# Fitting an antibody to a response regulator receiver domain

A phenylalanine in a loop is the landmark of this site, with methionine, proline and glycine just before it and helices alongside. The target is a response regulator receiver domain-containing protein from Burkholderiales, and the binder is an antibody Fv. All structures and binding outcomes here are computed, and none comes from an assay.

Target: MAGPVVAIVDDDASLREAIGSLLASFDIGSQKFCDAHALLASPMLADFSCFLSDVVMPGFNGFALAERLRALGHVQPMIFMTAHQGAHYAARAQALGACCLLTKPFTTDALMACMAQALEAGGSPQPTRP

Starting Fv: VH: EVQLVQSGAEVKKPGESLKISCKGSGYTSTDYYMHWVRQAPGQRLEWMGSIDEFDGEPAYNQKFKDRFVFSLDTSVSTAYLQISSLKAEDTAVYYCARTFSVAEVYWGQGTTVTVSS VL: DIQMTQSPSSVSASVGDRVTITCSASQGIDEHLNWYQQKPGKAPKLLIYHISKLQSGVPSRFSGSGSGTDFTLTISSLQPEDFATYYCQYMAARSMTFGGGTKLEIK

Numbering runs sequentially along each chain. Binder residues carry VH or VL, and unprefixed residues are the target's. Initially, VH Y32 and VH S101 rest against that phenylalanine, F60, while VH F54 meets helical F63, H88 and R92. VL H32 and VL H50 hydrogen-bond to D35. Each step edits the reference, the best design so far.

## 1. VH P58→T

This variant is predicted to be a better binder than the reference. Neither residue makes steady target contact from this CDR-H2 position, so the contacts do not explain the gain, though removing proline may relax the loop. The edit is carried forward.

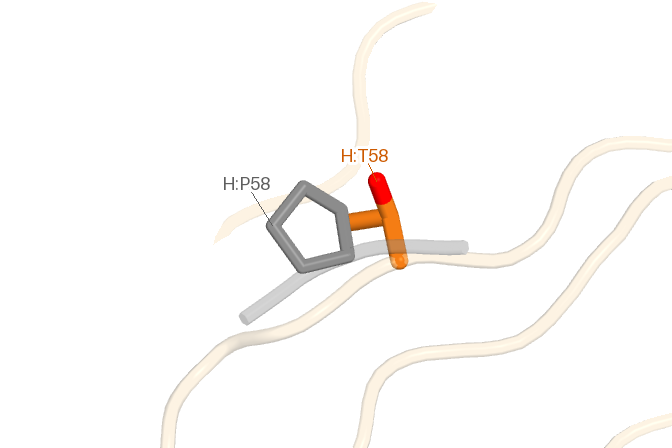
VH P58→T, with the old side chain gray and the new one orange; target residues, otherwise blue, are too distant to draw. Here and below, any dashes link polar atoms that lie close in one sampled model; the description keeps to bonds found in a majority of the models.

## 2. VH Y32→F / VL Y49→W

Given these edits, the variant is expected to fall far short of the reference. VH F32 still lies against F60 and A64, and VL W49 keeps the contact with H37. However, VH Y33 loses G59 and F60, and VH F54 loses F63. Even conservative aromatic swaps apparently can unsettle other contacts. Neither edit is kept.

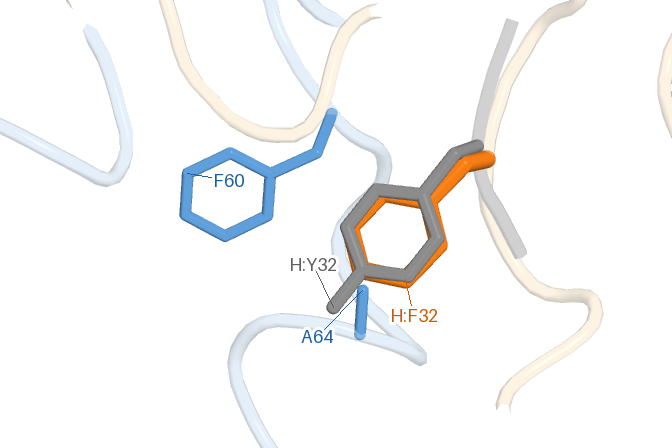
VH Y32→F beside target F60 and A64.

## 3. VH D55→M / VL A93→M

What this pair produces is much weaker predicted binding. VH M55 touches H88 and Y89 but gives up the aspartate's hydrogen bond to Y89, and VH F54 loses H88. VL M93 meets V56 and M57, as alanine does. Either the missing bond or the added bulk could be responsible, and both edits are dropped.

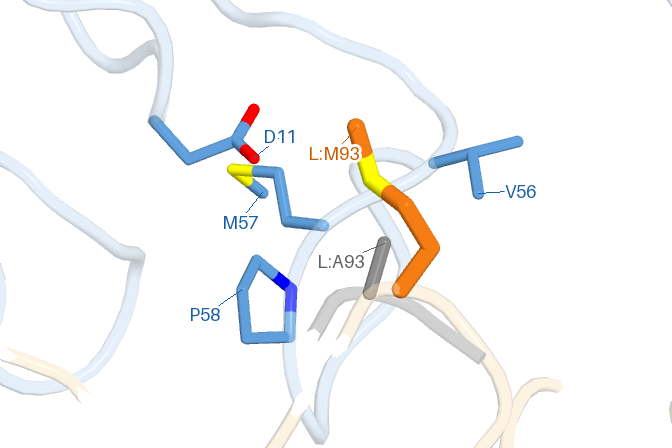
VL A93→M with target D11, V56, M57 and P58.

## 4. VH F54→S / VL A92→M

The variant is modelled as a far worse binder than the reference, which stands. No reliable placement emerges, so only the old contacts can guide us. VH F54 nestles among F63, H88, Y89 and R92, while VL A92 just grazes P58. Serine probably leaves a gap, but methionine could also crowd the target loop.

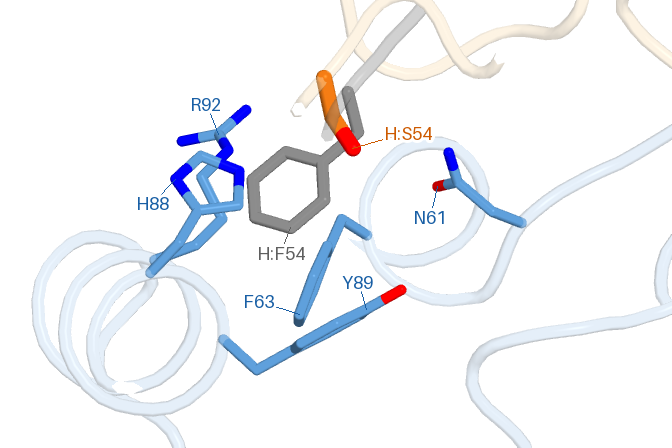
VH F54→S with target F63, H88, Y89 and R92.

## 5. VH S101→Y

With this edit, binding is expected to fall well below that of the reference. The serine sits against F60, whereas the tyrosine variant cannot be positioned with confidence. The likely reading is that CDR-H3 has no room for a large ring here. Serine stays.

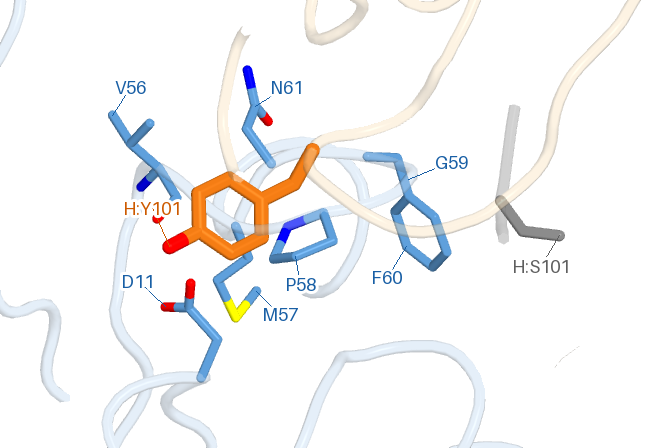
VH S101→Y, laid onto the reference pose, with target residues including P58, G59 and F60.

## 6. VH F54→L

This edit yields weaker computed binding. Leucine reaches the same F63, H88, Y89 and R92, and VH D52 gains a hydrogen bond to Y89, but VH Y33 comes away from G59 and F60. A flat ring may seat the binder better than this branched side chain does. The reference is unchanged.

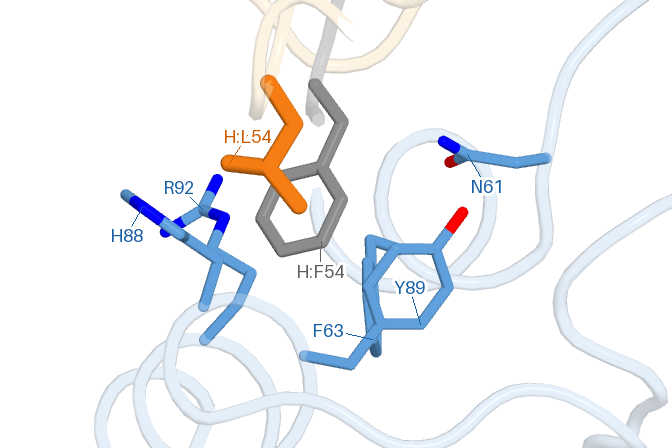
VH F54→L among target F63, H88, Y89 and R92.

## 7. VH S101→T / VL H50→N

The prediction makes this a much poorer binder than the reference. VL N50 preserves the hydrogen bond to D35. VH T101 trades F60 for A36, H37 and a backbone hydrogen bond with G59. Although VH F100 and VL M91 gain contacts, VH Y32 and VH Y33 lose F60, and VH F54 loses F63. The new contacts seem a poor exchange, and neither edit is retained.

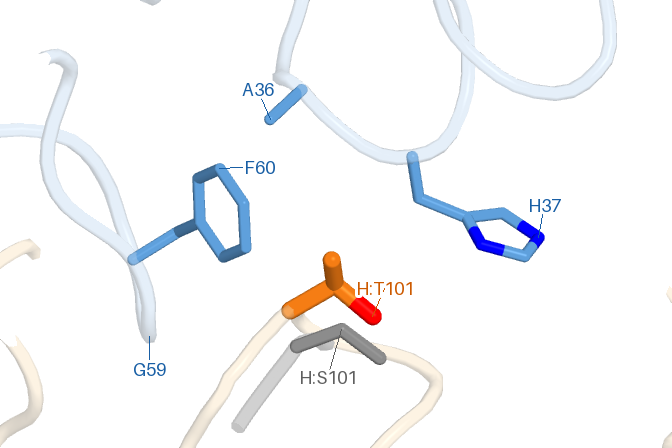
VH S101→T with target A36, H37, G59 and F60.

## 8. VL H32→D / VL A92→M

Given this pair, the variant is expected to trail the reference by a wide margin. Its bound arrangement is uncertain. VL H32 lies against C34, D35 and P58 and hydrogen-bonds to D35, which an aspartate would plausibly repel. Yet VL A92→M, beside P58, also features in step 4 and may contribute. Both edits are discarded.

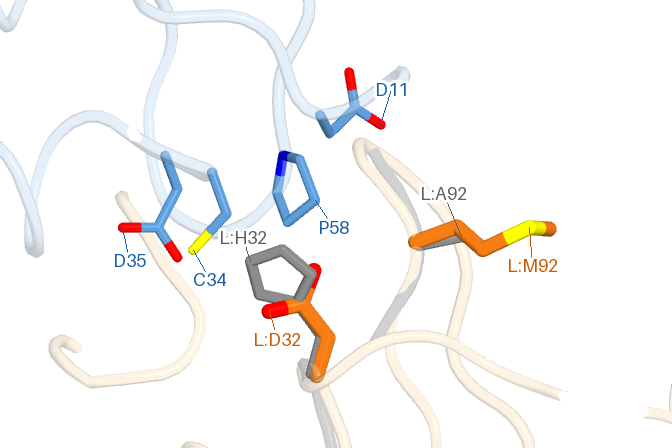
VL H32→D / VL A92→M, laid onto the reference pose, with target D11, C34, D35 and P58.

## 9. VH F54→W / VL R94→L

What these edits bring is tighter predicted binding. Tryptophan keeps F63, H88, Y89 and R92 as partners. VL L94 gives up the arginine's contact with V56, and VH Y32 loses A64. The broader ring or the removed charge might help, but the contacts do not settle it. This becomes the reference.

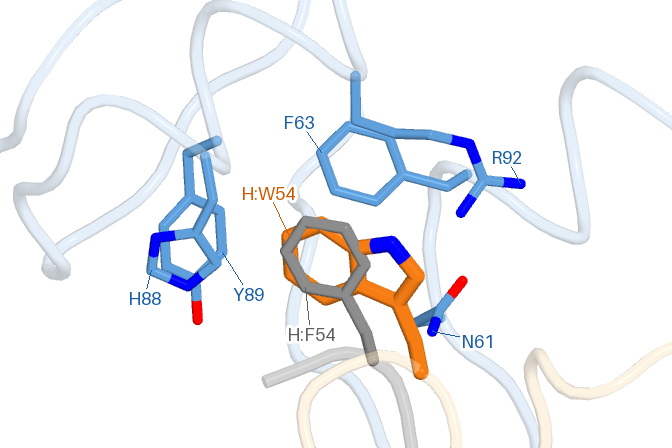
VH F54→W among target F63, H88, Y89 and R92.

## 10. VH D31→S / VH S101→N

This variant is computed to bind far worse than the reference. VH S31 keeps N61 and A64 and replaces a like-charge approach to E67 with a hydrogen bond, but the salt bridge to R92 also becomes a hydrogen bond. VH N101 adds H37 to F60. VH Y32 and VH Y33 gain packing, while VH F100 loses its backbone bond to R68. The cost may lie in the lost charge pair or the larger CDR-H3 residue. Neither edit survives.

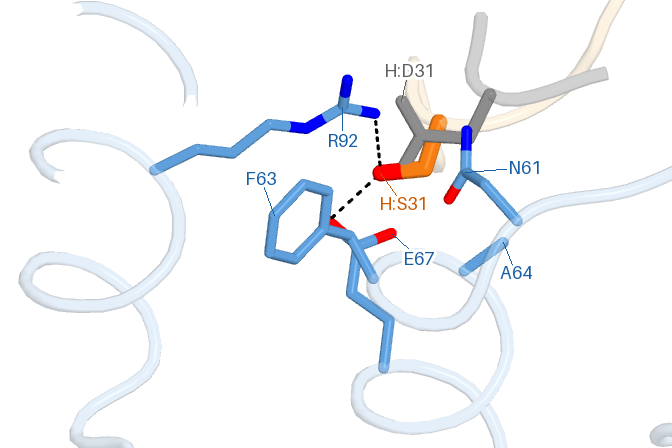
VH D31→S with target N61, A64, E67 and R92.

## 11. VH Y33→F / VH V102→K

With these edits, the variant is expected to lag far behind the reference, which stays. It has no dependable pose. Phenylalanine lacks the hydroxyl that presumably bonds VH Y33 to the M57 backbone while its ring covers G59 and F60. Lysine puts a long, charged chain where valine fits against D35, H37 and P58. Either could be costly.

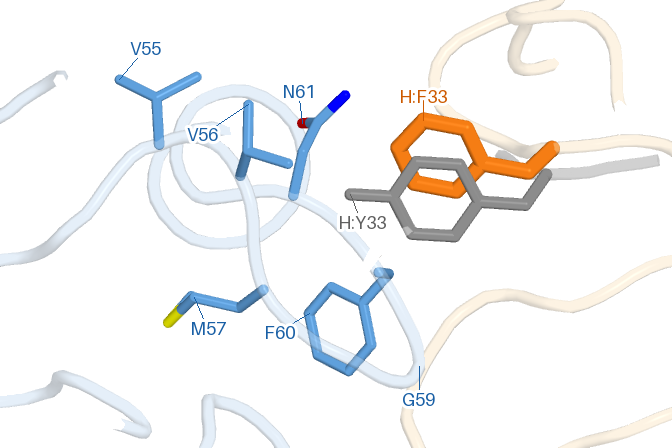
VH Y33→F, laid onto the reference pose, with target residues including M57, G59 and F60.

## 12. VH E57→I / VL E31→V

The pair produces weaker modelled binding. VH I57 only brushes H84 and Y89, as glutamate does. VL V31 keeps C34 but forfeits the salt bridge to R16, a plausible cause. VH D55 also shifts from H88 to Y89, and VL H50 loses C34. Both glutamates stay.

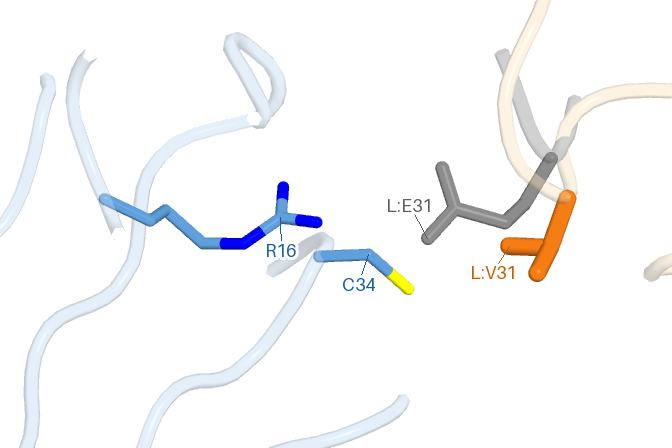
VL E31→V with target R16 and C34.

## 13. VH W54→M / VH E57→K

The variant is predicted to be about as good a binder as the reference. Methionine holds F63 and Y89 but releases H88 and R92, and VH D55 also loses H88. Meanwhile, VH K57 turns a glancing contact with H84 into a hydrogen bond, and VH D31 engages N61 more fully. Gains may offset losses, and the reference is retained.

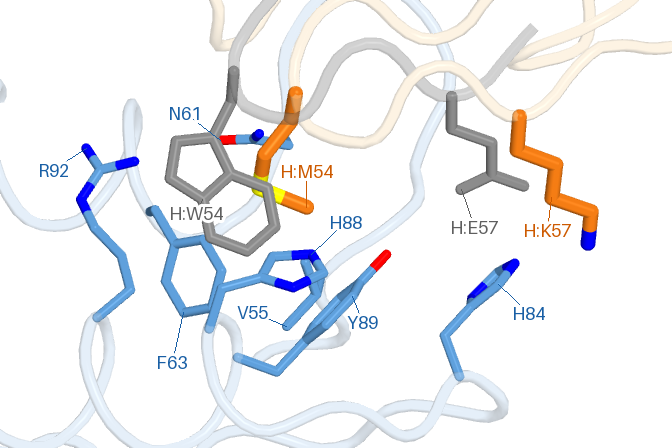
VH W54→M / VH E57→K with target residues including F63, H84, H88, Y89 and R92.

## 14. VH W54→F / VH F100→Q

Given these edits, the variant is expected to surpass the reference. VH F54 keeps the tryptophan's partners, and VH Q100 preserves the backbone hydrogen bond to R68, which needs no ring. VH D31 gains packing and hydrogen bonds with N61, while VH D55 loses its bond to H88. The closer fit at N61 may help, though neither edit can be credited alone. Both are kept.

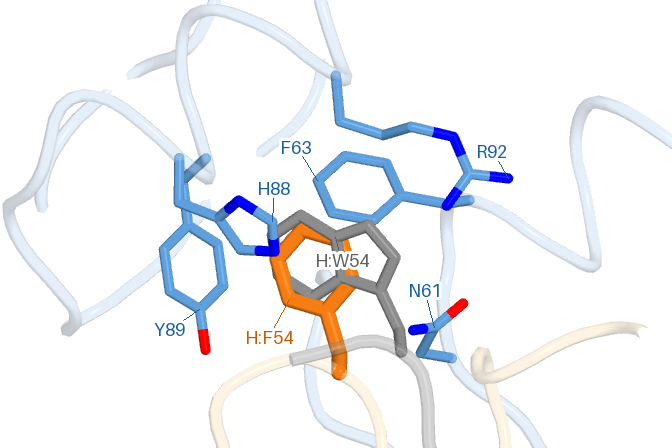
VH W54→F among target N61, F63, H88, Y89 and R92.

## What this target wants

The best design comes from step 14 and differs from the start by VH P58→T / VH F100→Q / VL R94→L. It is predicted to bind far better than the starting Fv, with a confidently modelled interface.

Final Fv: VH: EVQLVQSGAEVKKPGESLKISCKGSGYTSTDYYMHWVRQAPGQRLEWMGSIDEFDGETAYNQKFKDRFVFSLDTSVSTAYLQISSLKAEDTAVYYCARTQSVAEVYWGQGTTVTVSS VL: DIQMTQSPSSVSASVGDRVTITCSASQGIDEHLNWYQQKPGKAPKLLIYHISKLQSGVPSRFSGSGSGTDFTLTISSLQPEDFATYYCQYMAALSMTFGGGTKLEIK

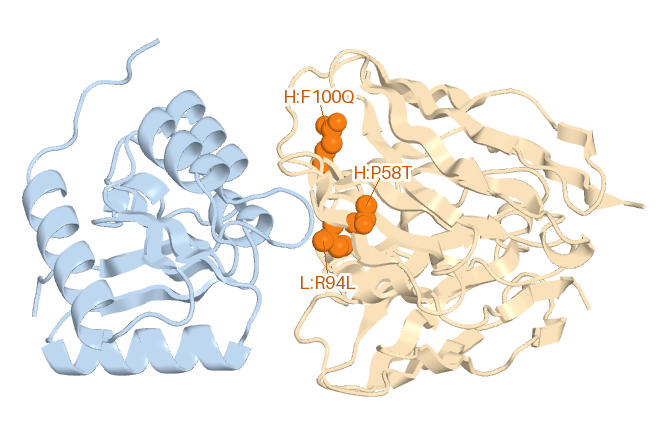
The final complex, with the target pale blue, the binder pale orange and side chains that differ from the start as orange spheres.

The predictions favor a close fit around the loop from V56 to F60, with tyrosines at VH 32 and 33, serine at VH 101, valine at VH 102 and alanines at VL 92 and 93. Against F63, H88, Y89 and R92, they favor an aromatic ring at VH 54, although methionine holds level when paired with VH K57.

Polar partners complete the modelled interface: VH D31 for N61 and R92, VH D55 for Y89, VL H32 and VL H50 for D35, and acidic VL 30 and 31 near R16. Most of these preferences rest on paired edits or contacts alone and remain tentative.

The predictions argue against enlarging VH S101, putting leucine or serine at VH 54, or sacrificing salt bridges. They favor preserving the packing around F60 and varying positions whose side chains make little target contact, as at VH 58, VH 100 and VL 94.